The target is a type II toxin-antitoxin system RelE/ParE family toxin.

Target sequence: MTPHEVYEVLYTESAARDRDRLDPTRRASFEKAIDILAHDPYTALSRPIGAGDQDREIRLTSQIVAEYMVSRGRLLLVVLRVFDDADILLPEG

Starting minibinder sequence: PTEEELYRVIDELLRELERLERNPKVARRARELRRFVERIGKALKDSKVKPRRDMEDKSPEEQLEAFLEAIQDILREARRMLERLKREAQ

Here is the predicted structure of the unmutated complex.
């Protein structure tokens, strides 16, 4: 088996708190999904947000969206935030 | 790179983008790039970084160094985008 590039995943303090607040079932699903993302950070399932293609958003599960940045030169995936969809939708009146 | 050097680069980019935002030809894209640079700055301020659980063999110093180098790489892309906007604004 030929080695493939696998991106190292780092979490900012905010992202780590977001991840740690997920209930155990959602956190387990998140961890599996992030491992898959680390093998393909530019997957067609993610979208660039804003300028360029390094600042990305992906729906990791039916409930969880992550925002992350990619450094191809360093093979790093930096998770910035982890959102539960219920929290995103709460402000509607 | 050091955090201080990265903050200096961010500040320079933000000042240049503020000027470009006044040019109608590129205002929207300059604003989007400014928001991107601001998110980079916020990530840098949130500098306690953790590897995913199965890669805990790196020291805290090695983790921080890798993070700062990733931020530097991302800021180089932002600079390239800014230089393209400056050419389009002419």
């Amino acid at each position: 088996m030929t080695p493939h590039e696998v991106y190292e995943v780092l979490y900012t303090e905010s992202a780590a708190r977001d991840r740690d607040r997920l209930d155990p079932t959602r956190r387990a699903s998140f961890e599996k999904a992030i491992d898959i993302l680390a093998h393909d950070p530019y997957t067609a399932l993610s979208r660039p947000i804003g300028a360029g293609d390094q600042d990305r958003e992906i729906r990791l599960t039916s409930q969880i969206v992550a925002e992350y940045m990619v450094s191809r030169g360093r093979l790093l995936l930096v998770v910035l935030r982890v959102f539960d969809d219920a929290d995103i939708l709460l402000p509607e009146g | 790179p050091t955090e201080e050097e990265l903050y200096r680069v961010i500040d320079e980019l933000l000042r240049e983008l503020e000027r470009l935002e006044r040019n109608p030809k590129v205002a929207r894209r300059a604003r989007e790039l400014r928001r991107f640079v601001e998110r980079i700055g916020k990530a840098l301020k949130d500098s306690k970084v953790k590897p995913r659980r199965d890669m805990e063999d790196k020291s805290p110093e090695e983790q921080l160094e890798a993070f700062l180098e990733a931020i530097q790489d991302i800021l180089r892309e932002a600079r390239r985008m800014l230089e393209r906007l400056k050419r389009e604004a002419q």

All structures and binding effects described here were predicted by computation, and none was measured.

The first trial made the binder replacements K58R and F67W, and ranked lower than the starting design, which served as the reference. Loop residue K58 had formed a salt bridge with target E8, while F67 in helix 3 had rested against target V78. The variant could not be placed reliably on the target. Arginine preserves the charge, so the bulkier tryptophan may have been the problem, but neither was tested alone.

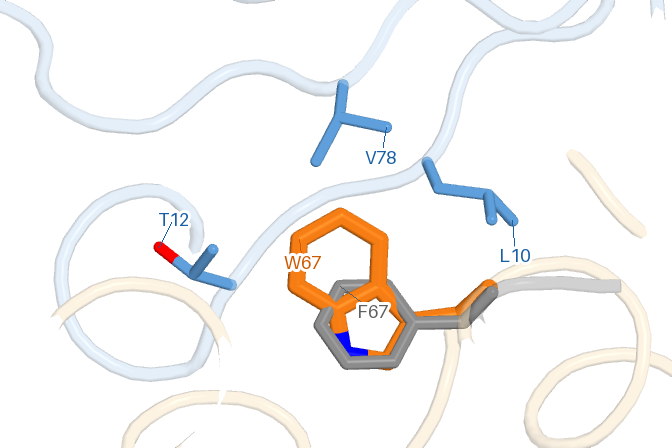
F67W near target L10, T12 and V78, with the old side chain in gray, the new one in orange and target residues in blue. These views use one predicted model apiece and draw its polar contacts as dashes; some don't hold up in repeat predictions, and the text doesn't count them.

A70S, in helix 3, was predicted to be deleterious. The alanine had touched target L76, and with serine the binding arrangement became uncertain. A hydroxyl is costly to bury without a hydrogen-bond partner, which may have made it a poor neighbor for leucine.

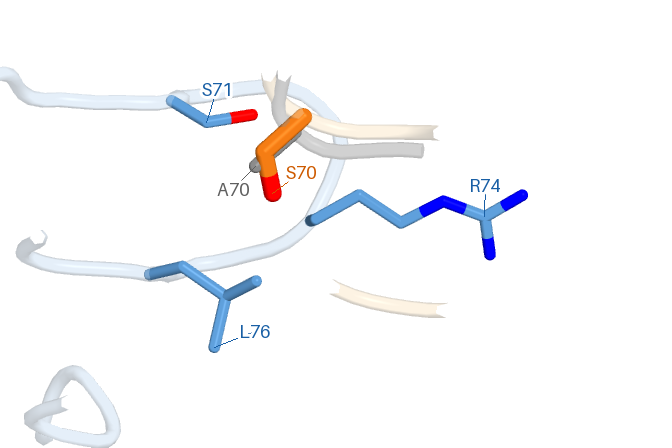
A70S near target S71, R74 and L76.

Pairing R39V with D46E was expected to give a weaker binder. R39 in helix 2 had made salt bridges to target D55 and E67, and loop residue D46 had hydrogen-bonded to target T12 and S14. No dependable complex emerged. Valine cannot form salt bridges and glutamate reaches farther than aspartate, so either replacement could have disrupted a polar contact.

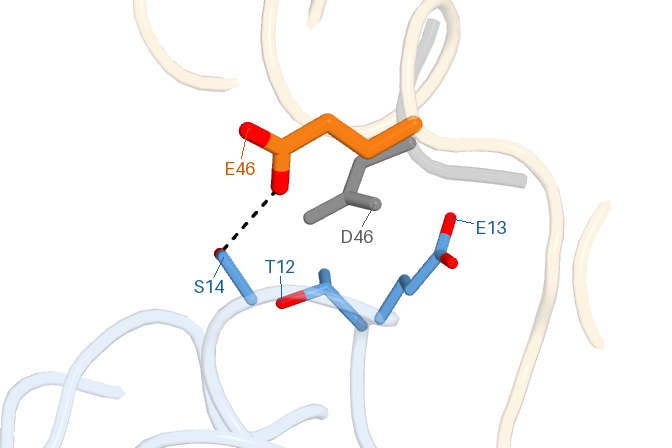
D46E beside target T12, E13 and S14.

The variant with E32Y and I40K, both in helix 2, was predicted to bind worse. E32 had only grazed target A51, whereas I40 had packed against target M69. The new contacts were unresolved, though putting a charge into that hydrophobic contact was a plausible cost.

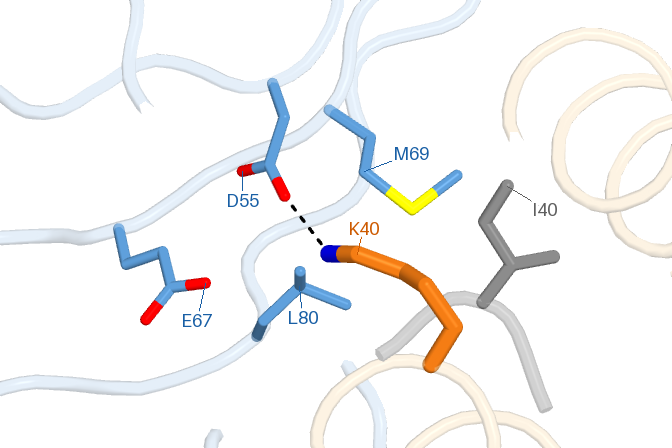
I40K with target D55, E67, M69 and L80.

The loop replacements D46S and K48N together ranked lower. Both original residues had lain against target E13, with D46 also bonding to target T12 and S14. The variant had no well-defined position on the target. Serine may have been too short to maintain the aspartate's hydrogen bonds.

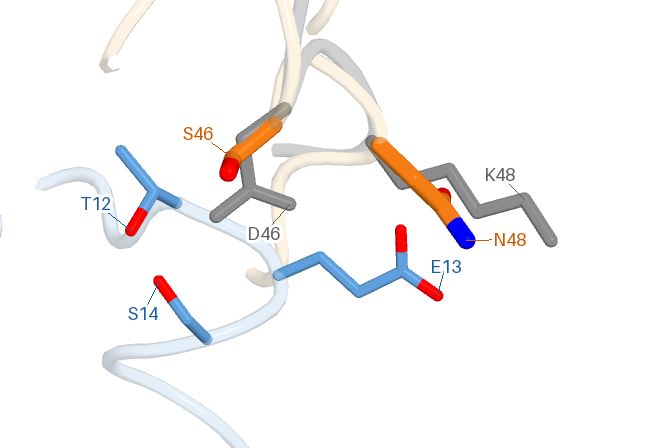
D46S and K48N near target T12, E13 and S14.

D73N, in helix 3, was predicted to be harmful. D73 had hydrogen-bonded to target S71, and no trustworthy model showed what asparagine did there. The amide is similar in size but neutral, and a weaker acceptor, which suggested that the carboxylate mattered.

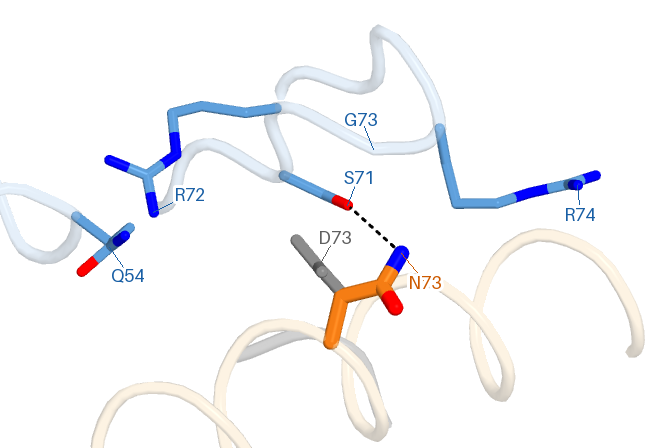
D73N with target Q54, S71, R72, G73 and R74.

R39H on its own was predicted to bind worse. Arginine had bridged target D55 and E67, while the histidine variant found no convincing fit. Being shorter and mostly uncharged at neutral pH, histidine probably could not serve both acids.

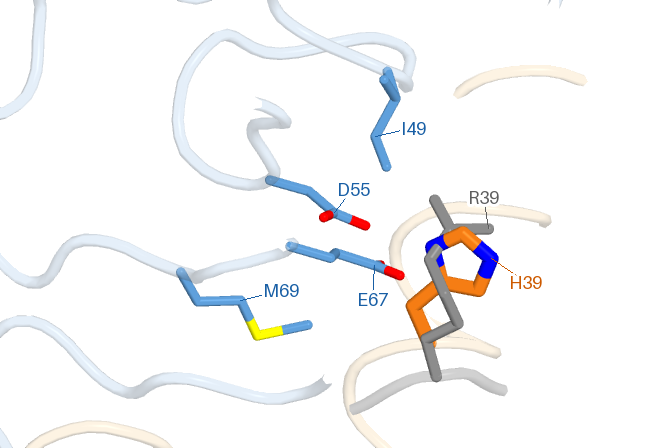
R39H near target I49, D55, E67 and M69.

Combining F36I with D46N ranked lower, leaving the starting design as the reference. F36 in helix 2 had leaned on target D55 and M69, and D46 had engaged target T12, E13 and S14. The variant's placement was too doubtful to interpret. Isoleucine's branch next to the backbone or the loss of the carboxylate could each have been responsible.

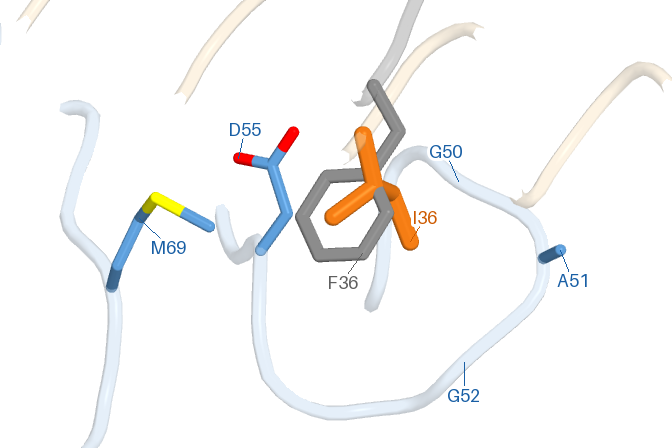
F36I with target A51, G52, D55 and M69.

F36L was expected to give a far stronger binder. Where phenylalanine had contacted target D55 and M69, leucine contacted target A51 and D55, and binder R39 now also packed against D55. A smaller, nonaromatic side chain may have let helix 2 settle more comfortably. This variant became the reference.

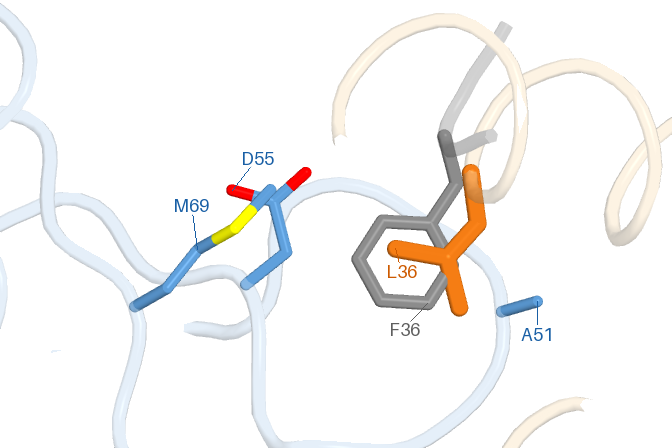
F36L near target A51, D55 and M69.

Adding E32M and K50Q was predicted to be strongly deleterious. M32 traded a faint touch on target A51 for contact with target G50. Loop residue K50 had no persistent partner in this reference, whereas Q50 made a backbone hydrogen bond with target Y11, touched target A16 and hydrogen-bonded to target R19. However, binder L36, D73 and E77 lost their packing against target A51, S71 and Q54, respectively. The local gains apparently did not repay losses along both helices.

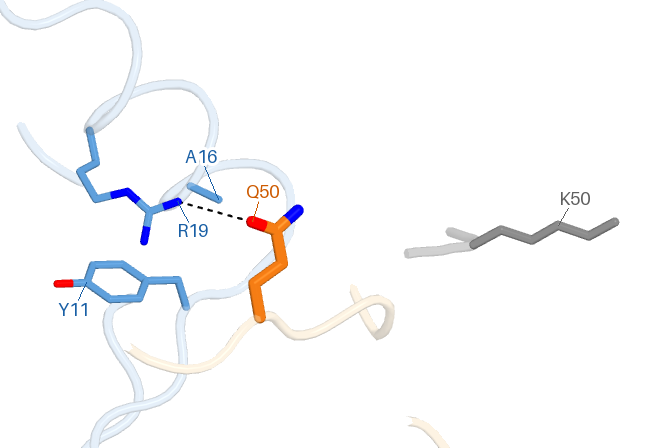
K50Q near target Y11, A16 and R19, with the old binder superimposed on the new pose.

K48N with A66V was predicted to be beneficial. N48 lay against target E13, where K48 had held no lasting contact in the reference. In helix 3, A66 had only brushed target L10 and L76, while V66 packed against L76, plausibly filling spare hydrophobic space. Neither replacement could be credited alone, and both entered the reference. K48N's earlier result with D46S may therefore have reflected that partner or the different background.

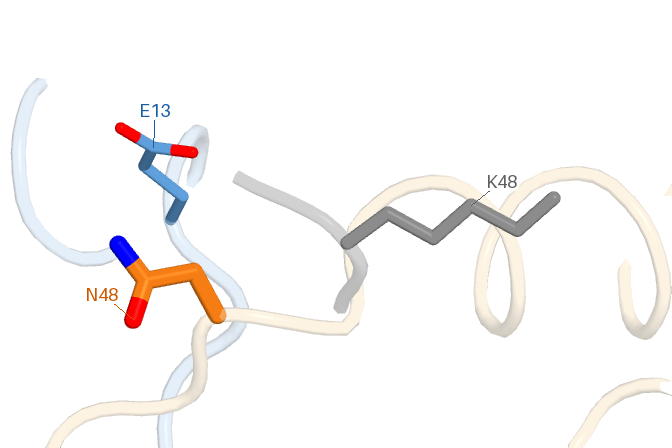
K48N beside target E13, with the old binder superimposed on the new pose.

The trial of L33Q and A70L ranked far lower. L33 in helix 2 had covered target A51, and A70 had sat against target L76. No reliable binding mode remained. Glutamine may have been too polar for the first contact, or leucine too large for the second. Together with A70S, this hinted that position 70 suited a small nonpolar residue.

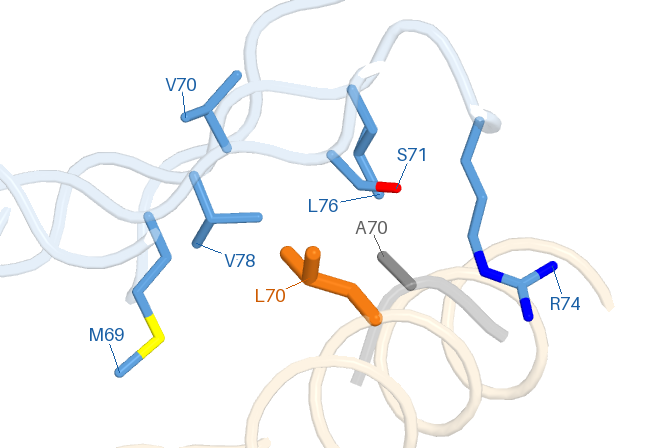
A70L among target M69, V70, S71, L76 and V78.

K50V was expected to make a weaker binder. In this reference, K50 had formed a backbone hydrogen bond with target Y11 and touched target A16. Valine merely skimmed target L10 and Y11. Binder V49 also lost its contact with Y11, and binder P51 its backbone hydrogen bond to target R19, although binder F67 gained contact with L10. The side chain seemed to influence how the surrounding loop lay.

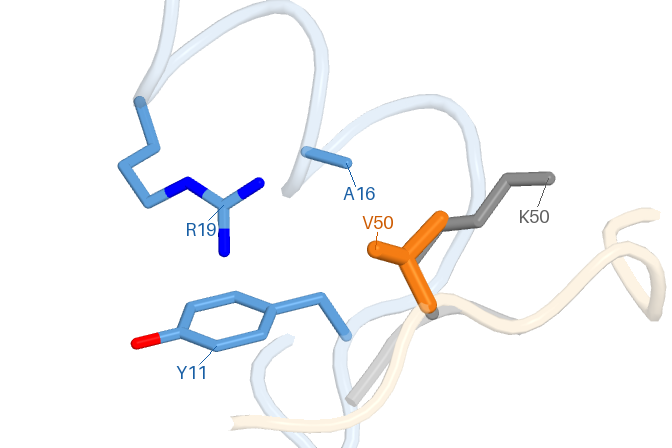
K50V near target Y11, A16 and R19.

The loop pair R52G and R53P was predicted to bind better. R52 had touched target V9 and formed a salt bridge with target D35, whereas G52 made a backbone hydrogen bond with V9. Position 53 had no consistent target contact before or after. Binder M55 gained packing on target L10, while the bond from binder P51 to target R19 was lost. Glycine's flexibility beside proline's rigidity may have helped the loop follow the target strand. Both replacements were carried forward.

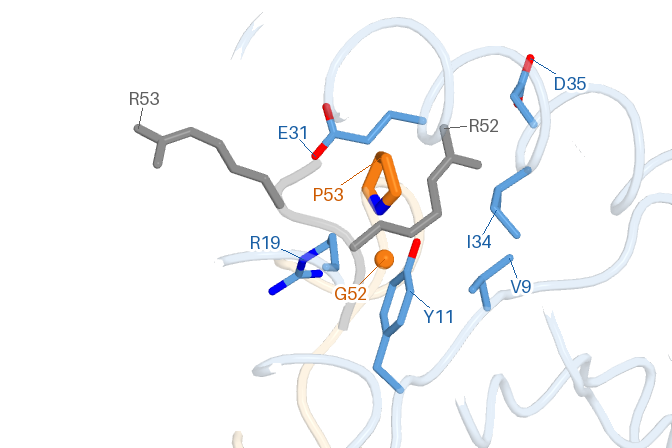
R52G and R53P with target V9, Y11, R19 and D35.

N48Y was predicted to be very harmful. Asparagine had rested on target E13, but tyrosine found no stable partner. Binder D46 lost its hydrogen bond to the E13 backbone, and binder K50 and Q63 lost contact with target A16 and L10, respectively. Accommodating the large ring may have shifted the loop.

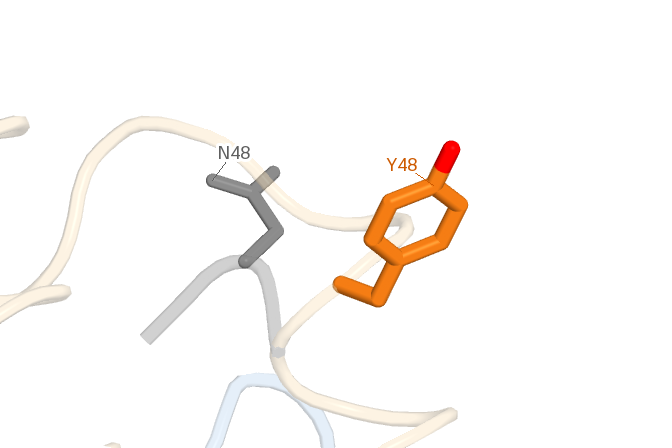
N48Y, with the old binder superimposed on the new pose.

E32Q with K50V was predicted to be roughly neutral, and the reference stayed unchanged. Q32, like E32, scarcely reached target A51. This time V50 preserved the backbone hydrogen bond with target Y11 and the contact with target A16. The loop containing G52 and P53 may have tolerated valine better, though a contribution from E32Q could not be excluded.

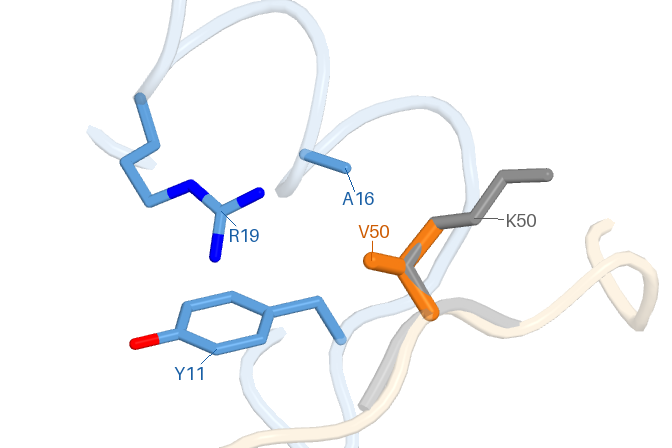
K50V beside target Y11, A16 and R19.

The best design overall carried F36L, K48N, R52G, R53P and A66V. It ranked far higher than the starting design, and its interface was predicted with confidence.

Final minibinder sequence: PTEEELYRVIDELLRELERLERNPKVARRARELRRLVERIGKALKDSNVKPGPDMEDKSPEEQLEVFLEAIQDILREARRMLERLKREAQ

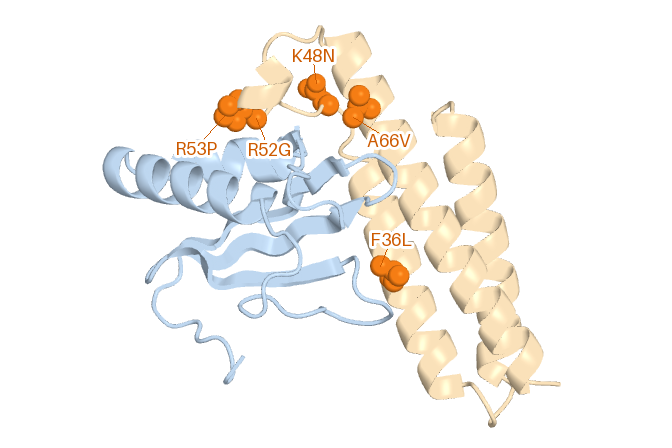
The whole final complex, with the target in pale blue, the binder in pale orange and side chains that differ from the start as orange spheres.

Against this target, the predictions favored an interface carried by two binder helices and the loop between them. On helix 2, they favored aliphatic residues, with L33 and L36 against target A51 and I40 against target M69, plus the long, positive R39 for target D55 and E67. Leucine in place of phenylalanine at 36 was the clearest single gain. On helix 3, they favored compact nonpolar residues at 66 and 70 against target L76, and aspartate at 73 for target S71. Binder F67 and I74 added hydrophobic packing, and binder E69 paired with target R74.

In the loop, the predictions favored D46 for hydrogen bonds to target T12 and S14, a modest polar residue at 48, and backbone pairing of positions 50 and 52 with target Y11 and V9. Single replacements argued against histidine at 39, tyrosine at 48, serine at 70 and asparagine at 73, while valine at 50 depended on context. Paired replacements argued more tentatively against polar or charged residues at 33 and 40, added bulk at 67 and 70, glutamine at 50, and replacing D46.